Side-chain swaps in a nanobody against the ribonuclease P protein

The target was the protein component of ribonuclease P from Gammaproteobacteria, part of the enzyme that trims precursor tRNAs. Its site combined helical surfaces with nearby loops and a little strand.

Target sequence: MIKISQKFIKSSRIQRAEDFRKTFQQGEKQKRGGLVVYVKPNDLGFARVGLVISKKIVPNAINRNRLKRLIRESFRLNQQRLPDVDIIVVVTRRSLYNNQVFLCDLDKQWSSLAISYNRA

Starting nanobody sequence: QLQLVESGGGLVQAGGSMRLSCAASGTFEIVLVGWHRQAPGKQRELVARIMGDSTYYDDSVKGRFTISRDNTKNTVYLQMNSLKVEDTAVYYCAATVPLNGSPSDLKRYWGQGTQVTVSS

The two are predicted to dock like this:
Amino acid sequence: MIKISQKFIKSSRIQRAEDFRKTFQQGEKQKRGGLVVYVKPNDLGFARVGLVISKKIVPNAINRNRLKRLIRESFRLNQQRLPDVDIIVVVTRRSLYNNQVFLCDLDKQWSSLAISYNRA
Amino acid sequence: QLQLVESGGGLVQAGGSMRLSCAASGTFEIVLVGWHRQAPGKQRELVARIMGDSTYYDDSVKGRFTISRDNTKNTVYLQMNSLKVEDTAVYYCAATVPLNGSPSDLKRYWGQGTQVTVSS
Repeated sequence: MIKISQKFIKSSRIQRAEDFRKTFQQGEKQKRGGLVVYVKPNDLGFARVGLVISKKIVPNAINRNRLKRLIRESFRLNQQRLPDVDIIVVVTRRSLYNNQVFLCDLDKQWSSLAISYNRA
Repeated sequence: QLQLVESGGGLVQAGGSMRLSCAASGTFEIVLVGWHRQAPGKQRELVARIMGDSTYYDDSVKGRFTISRDNTKNTVYLQMNSLKVEDTAVYYCAATVPLNGSPSDLKRYWGQGTQVTVSS
């Protein structure tokens, strides 16, 4: 039986430290507003996401958790149109965004990736 | 080890229809299944992908091809309608699975392919 695994949600996150490190070290850097992304092709057939939101940039834990939820939900809704890449999203400015502006910046970032990379 | 077997290919007149099948051996949790094609002298390209309830289609096949699954038969299908000579290629299915039940340890498996030839 071909079943879609509940493990898909976990598999869509970059979980191995080695994969995180390779994406930082070898990935292409792209800036958009208060976001920086590192992007590295993978051979998995789908996009994965990792997050970096430091206390230095976003001191308030409630705001860090809000941004994590926004990024993860935006990624989930856009994953099918994304190329086969590992993506690390780094928040580089304080979370003064309202949610709608932040989601708009994310959507523009997803669109840029969909244009710049081929699906395998 | 996962084995994928494509079937259903062959010769068809332009404007015709054909259904490809990708049967998976064993009982595996599968993250995604994709159909790819490779025409002579060209790079292999993604045609369609099913991941959970989400589907993706290349622009060249949207509205003509449909990917679907039958869980009772461990099979994913590609229904191809309004076929064009340009659709002539070897069609491959690919599946990505978590190894040893681990969502962080993924591997992609390929079938051996089935020839589709569309004559004018």

All structures and effects on binding were computed, and none was measured. Residues are numbered sequentially along each chain, not by an antibody scheme. Each mutant carried one swap in the baseline, meaning the best binder so far.

The Arg108→Ser mutant was predicted to be a far weaker binder than the baseline. In the binder's CDR3 loop, Arg108 had rested against target Leu44 and formed a salt bridge with target Asp84. Serine offers neither that reach nor that charge, which may explain why the mutant could not be placed reliably.

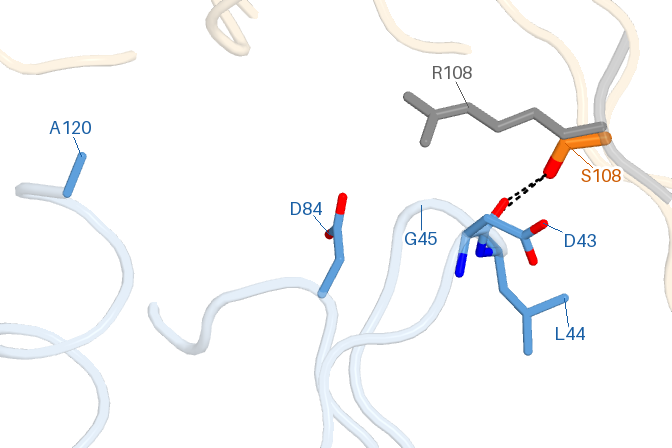
Arg108→Ser, with the old side chain gray, the new one orange, and target residues including Leu44 and Asp84 blue. Each close-up shows one of several predicted models, with close polar atoms joined by dashes; the text follows the consensus of the predictions, so the two can differ.

With Arg49→Gln in CDR2, the modelled interaction was essentially unaffected, and the baseline stayed. Arginine had hydrogen-bonded to target Gly45 and Gln80 and paired with Asp84, whereas glutamine only grazed Gly45. Relief of repulsion from target Arg119, plus new hydrogen bonds from CDR1 to the target's N-terminal backbone, may have offset those losses.

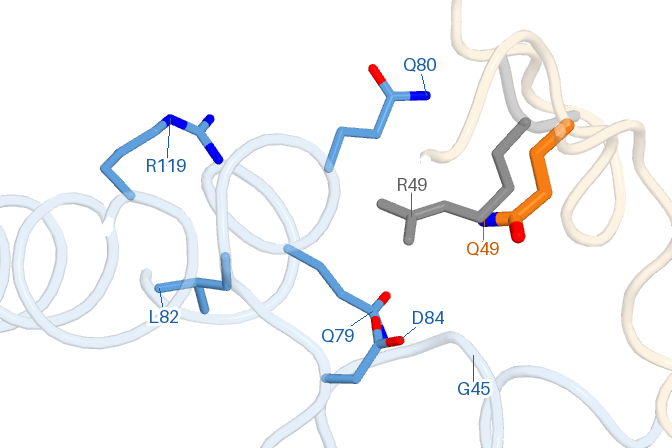
Arg49→Gln beside target Gly45, Gln80, Asp84 and Arg119.

Pro98→Ile in CDR3 strengthened predicted binding and was carried forward. Proline had made no lasting contact, while isoleucine leaned on target Lys7, presumably against the hydrocarbon part of its side chain. That apparently outweighed a lost backbone hydrogen bond between binder Ile30 and target Lys3.

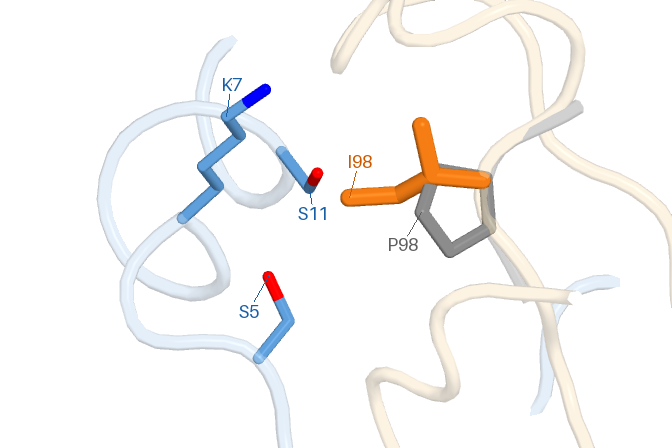
Pro98→Ile beside target Ser5, Lys7 and Ser11.

Carrying Arg108→Phe, the binder was expected to be far weaker than the baseline. Arginine had engaged target Leu44, Asp84 and now the Ala120 backbone, but the mutant had no dependable binding arrangement. A phenyl ring supplies bulk without charge or hydrogen bonds, so size alone seemed insufficient.

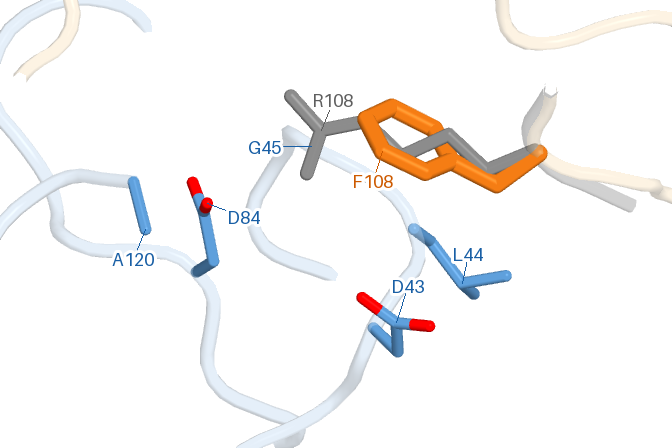
Arg108→Phe laid onto the baseline's pose, near target Leu44, Asp84 and Ala120.

For Ser102→Thr in CDR3, the computed result was rough parity with the baseline, and serine stayed. Neither residue held steadily to the target, so the extra methyl group probably had little to do. Nearby, binder Ser104 gained contact with target Arg16, while binder Pro103 stopped packing against target Ser11.

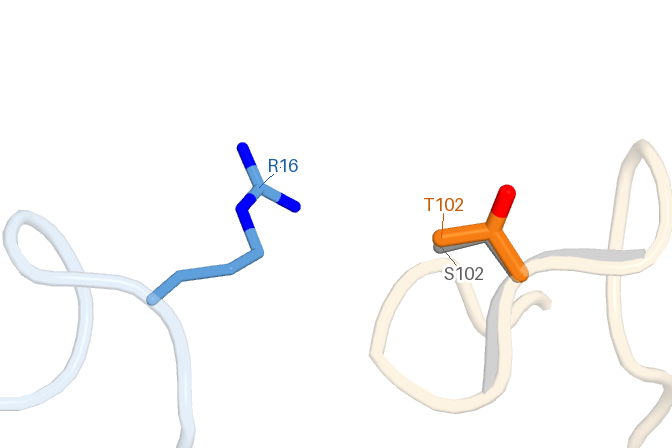
Ser102→Thr near target Arg16.

Introduced into the baseline, Pro103→Tyr produced little net change in predicted binding and was not kept. Tyrosine preserved this CDR3 position's contacts with target Lys7 and Lys10 and its backbone hydrogen bond to Ser11, though not its packing there. A bond made through the backbone can survive a change of side chain, which may explain the tolerance.

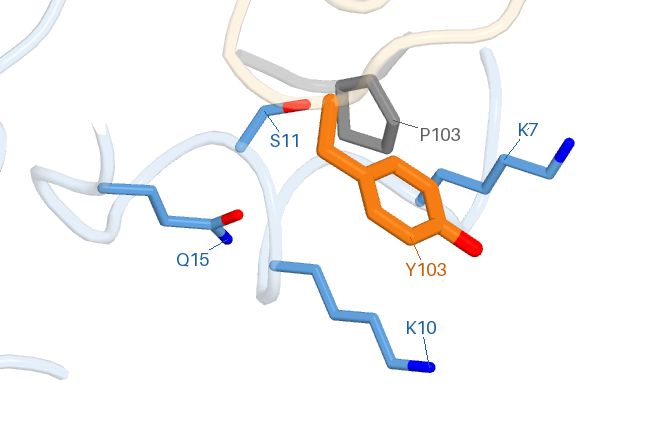
Pro103→Tyr beside target Lys7, Lys10 and Ser11.

The Val31→Glu mutant was modelled as a far weaker binder than the baseline. Valine, in CDR1, had nestled against target Phe8 and Phe46, and with glutamate no trustworthy complex emerged. Burying a carboxylate against aromatic rings would strip away its water without supplying a partner charge, a likely source of the penalty.

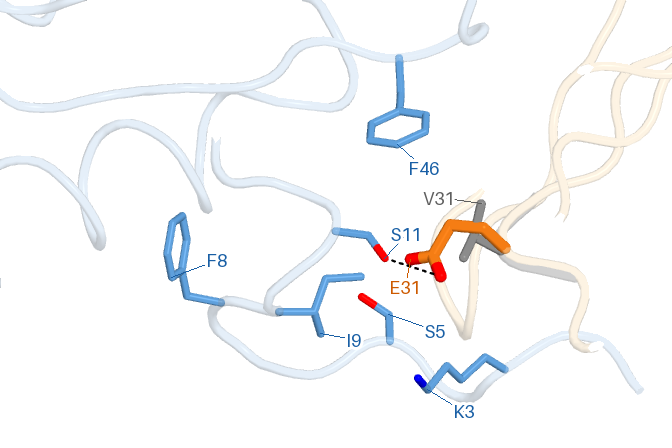
Val31→Glu beside target Phe8 and Phe46.

With Arg108→Val, the computed interaction was strongly disfavoured, and the binder's placement became uncertain. Valine is hydrophobic, which might suit target Leu44, but it cannot replace the salt bridge to target Asp84. Together with serine and phenylalanine, it pointed to a need for arginine's length and positive charge.

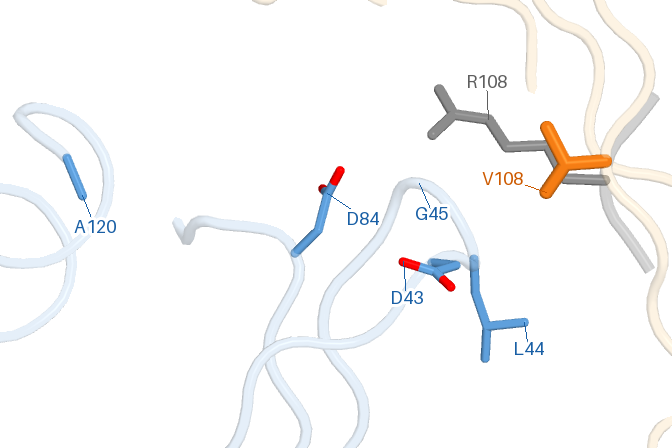
Arg108→Val near target Leu44, Asp84 and Ala120.

Val31→Tyr weakened predicted binding. Tyrosine retained valine's contacts with target Phe8 and Phe46, reached Ile9 and hydrogen-bonded to the Phe8 backbone. However, binder Met51 came away from target Phe46 and Gln79, and binder Glu29 lost its salt bridge to target Lys7. The larger ring seemed to gain contacts at its neighbours' expense.

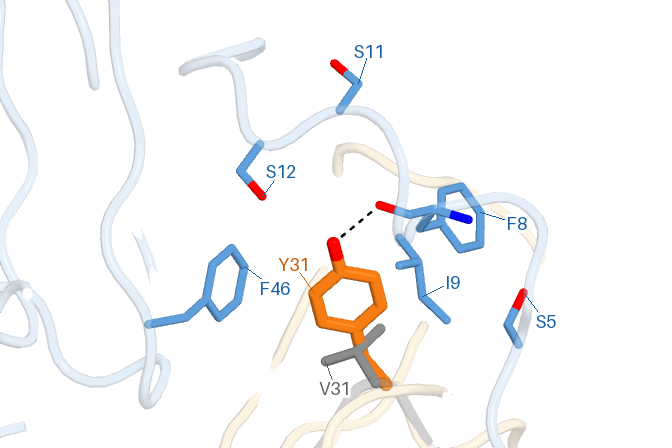
Val31→Tyr beside target Phe8, Ile9 and Phe46.

Carrying Leu106→Tyr in CDR3, the binder was expected to be weaker than the baseline. Leucine had fitted among target Ser11, Leu44 and Phe46, and tyrosine gave up Ser11. The binder also shifted, separating its Val31 from target Phe8 and breaking its Glu29 salt bridge to target Lys7. The ring was probably too bulky for this space.

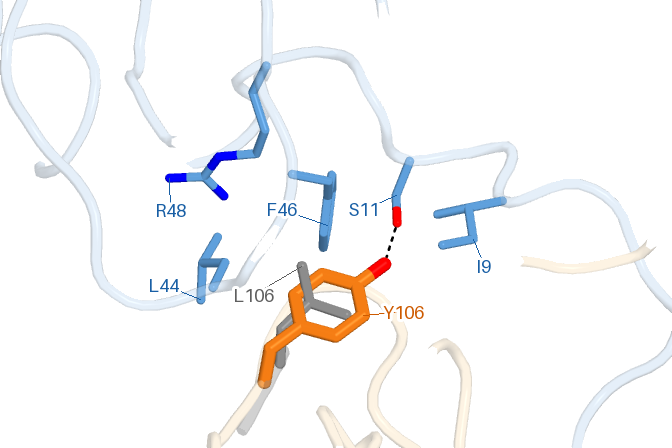
Leu106→Tyr beside target Ser11, Leu44 and Phe46.

For Ile98→His, the computed result was a loss relative to the baseline. Histidine traded isoleucine's contact with target Lys7 for a hydrogen bond to Ser11, while binder Val31 lost touch with target Phe8. A polar bond, which must compete with water, apparently did not repay the lost nonpolar packing.

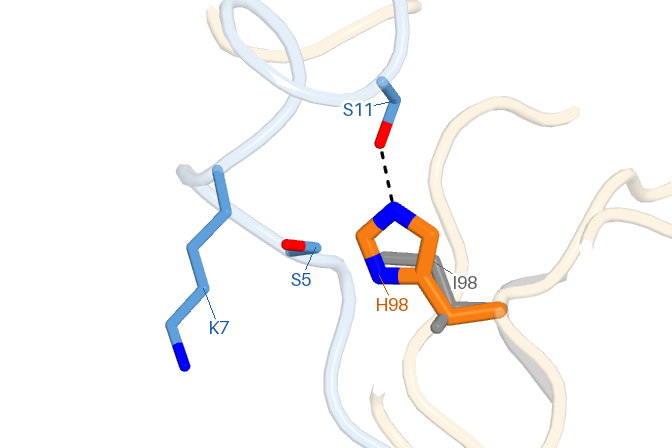
Ile98→His beside target Ser5, Lys7 and Ser11.

Introduced into CDR1, Gly26→Pro produced a gain in predicted binding and joined the baseline. Neither residue made steady contact with the target, so direct contacts do not explain the gain, although proline may have stiffened the loop. Elsewhere, binder Met51 and Ser54 gained interactions with target Gln80, while CDR3 gave up some packing on target Ser11 and Phe46.

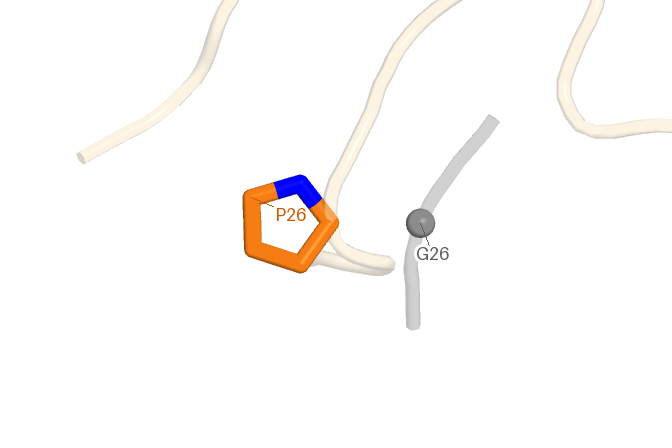
Gly26→Pro, with no target residue near enough to draw.

The Val31→Phe mutant was predicted to be a far weaker binder than the new baseline. Phenylalanine kept target Phe8 and Phe46 and added Ser11, but the newly gained Gln80 interactions disappeared, and binder Thr96 left target Phe46. As with tyrosine, an aromatic ring seemed to crowd a spot sized for valine.

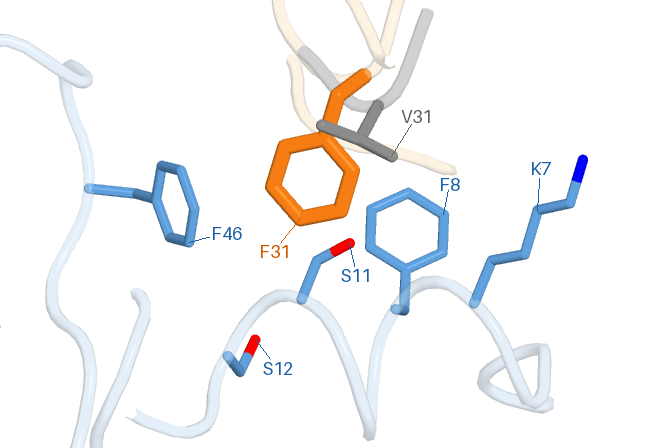
Val31→Phe beside target Phe8, Ser11 and Phe46.

With Leu32→Ala in CDR1, the modelled interaction was favoured, and the swap was kept. Alanine still touched target Phe46 but no longer Gly45, and binder His36 lost a hydrogen bond to the target's Ala120 backbone. In exchange, binder Val31 reached target Ile4, and binder Asp53 hydrogen-bonded to target Ser5. Trimming the side chain may have let the surrounding surfaces settle closer.

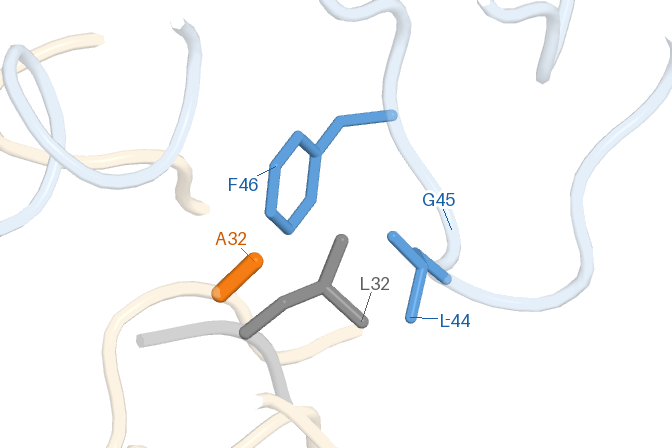
Leu32→Ala beside target Leu44, Gly45 and Phe46.

Ile98→Phe weakened computed binding. The ring kept target Lys7 and added Ser11, and other contacts appeared, but binder Val31 and Asp53 lost their hold on target Ile4 and Ser5. Since histidine had also fared worse, this position seemed to prefer a branched aliphatic side chain to an aromatic one.

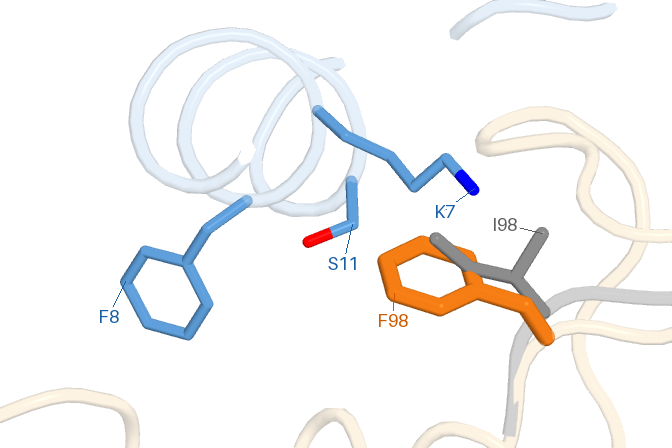
Ile98→Phe beside target Lys7, Phe8 and Ser11.

Carrying Ser104→Asp in CDR3, the binder was expected to bind about as well as the baseline, which stayed unchanged. Aspartate kept serine's contacts with target Gln15 and Arg16 and added a salt bridge and a backbone hydrogen bond to Arg16. The cost of drawing both charges out of water may have cancelled their attraction.

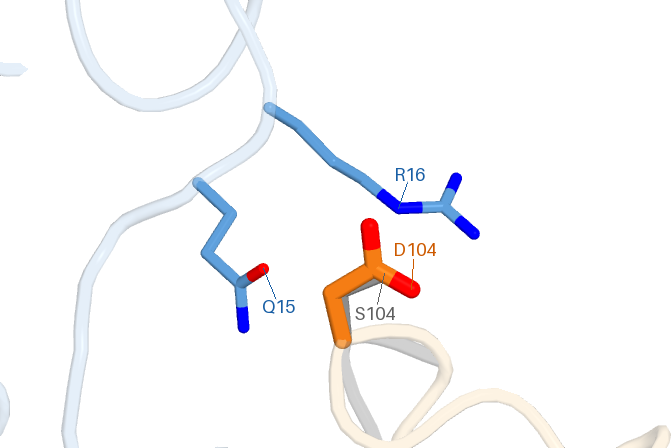
Ser104→Asp beside target Gln15 and Arg16.

For Gly52→Arg in CDR2, the predicted result was a large loss relative to the baseline. Glycine had only brushed target Ser5 and Phe8. Arginine pressed against target Ile4 and Phe8 and hydrogen-bonded to Gln79, but brought its charge near target Arg76. The binder shifted, and its Asp53 parted from target Ser5. Crowding and repulsion were both plausible causes.

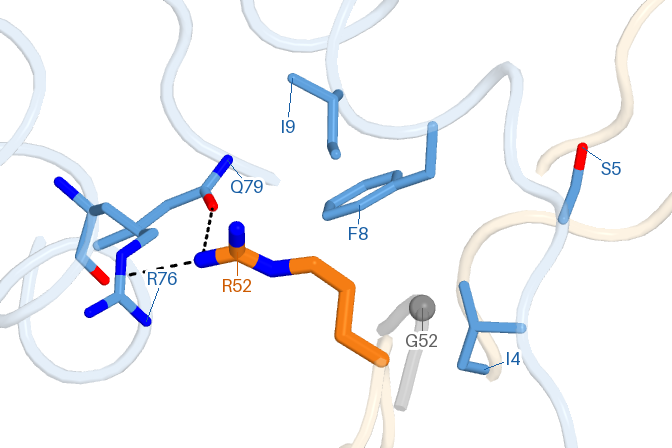
Gly52→Arg beside target Ile4, Phe8, Arg76 and Gln79.

Introduced into CDR3, Thr96→Val produced a large loss in modelled binding. Threonine had hydrogen-bonded to the backbone of target Leu44 and touched Phe46. Valine, nearly identical in shape, touched both but could not make that bond, and binder Arg49 also lost a hydrogen bond to target Gln80. This suggested that the hydroxyl group itself mattered.

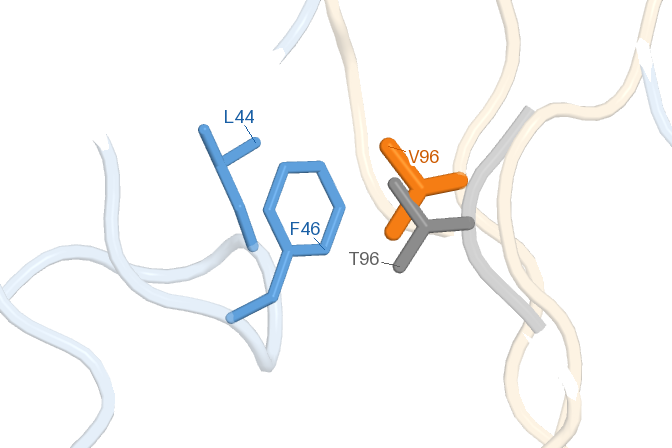
Thr96→Val beside target Leu44 and Phe46.

The best design combined Pro98→Ile, Gly26→Pro and Leu32→Ala. It was predicted to bind far better than the starting nanobody, with a confidently modelled interface.

Final sequence: QLQLVESGGGLVQAGGSMRLSCAASPTFEIVAVGWHRQAPGKQRELVARIMGDSTYYDDSVKGRFTISRDNTKNTVYLQMNSLKVEDTAVYYCAATVILNGSPSDLKRYWGQGTQVTVSS

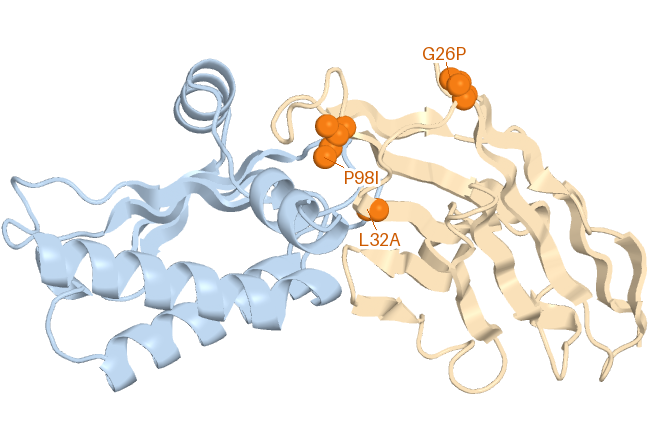
The final complex, with the target pale blue, the binder pale orange, and side chains changed from the start as orange spheres.

Against this target, the predictions favoured a compact nonpolar centre, with binder Val31 and Met51 on target Phe8 and Phe46, a small binder Ala32 alongside, and binder Leu106 against target Leu44. They also favoured specific polar anchors: the long, positive Arg108 paired with target Asp84, and the Thr96 hydroxyl bonded to the target's Leu44 backbone. Aliphatic Ile98 against target Lys7 helped, as did proline at binder position 26, while positions 49, 102, 103 and 104 each tolerated the one swap tried.

The predictions argued against removing either anchor, placing charge at binder position 31, introducing aromatic rings at 31, 98 or 106, and putting a large positive residue in place of Gly52. A larger side chain's extra contacts were generally a poor trade when they disturbed the fit around it.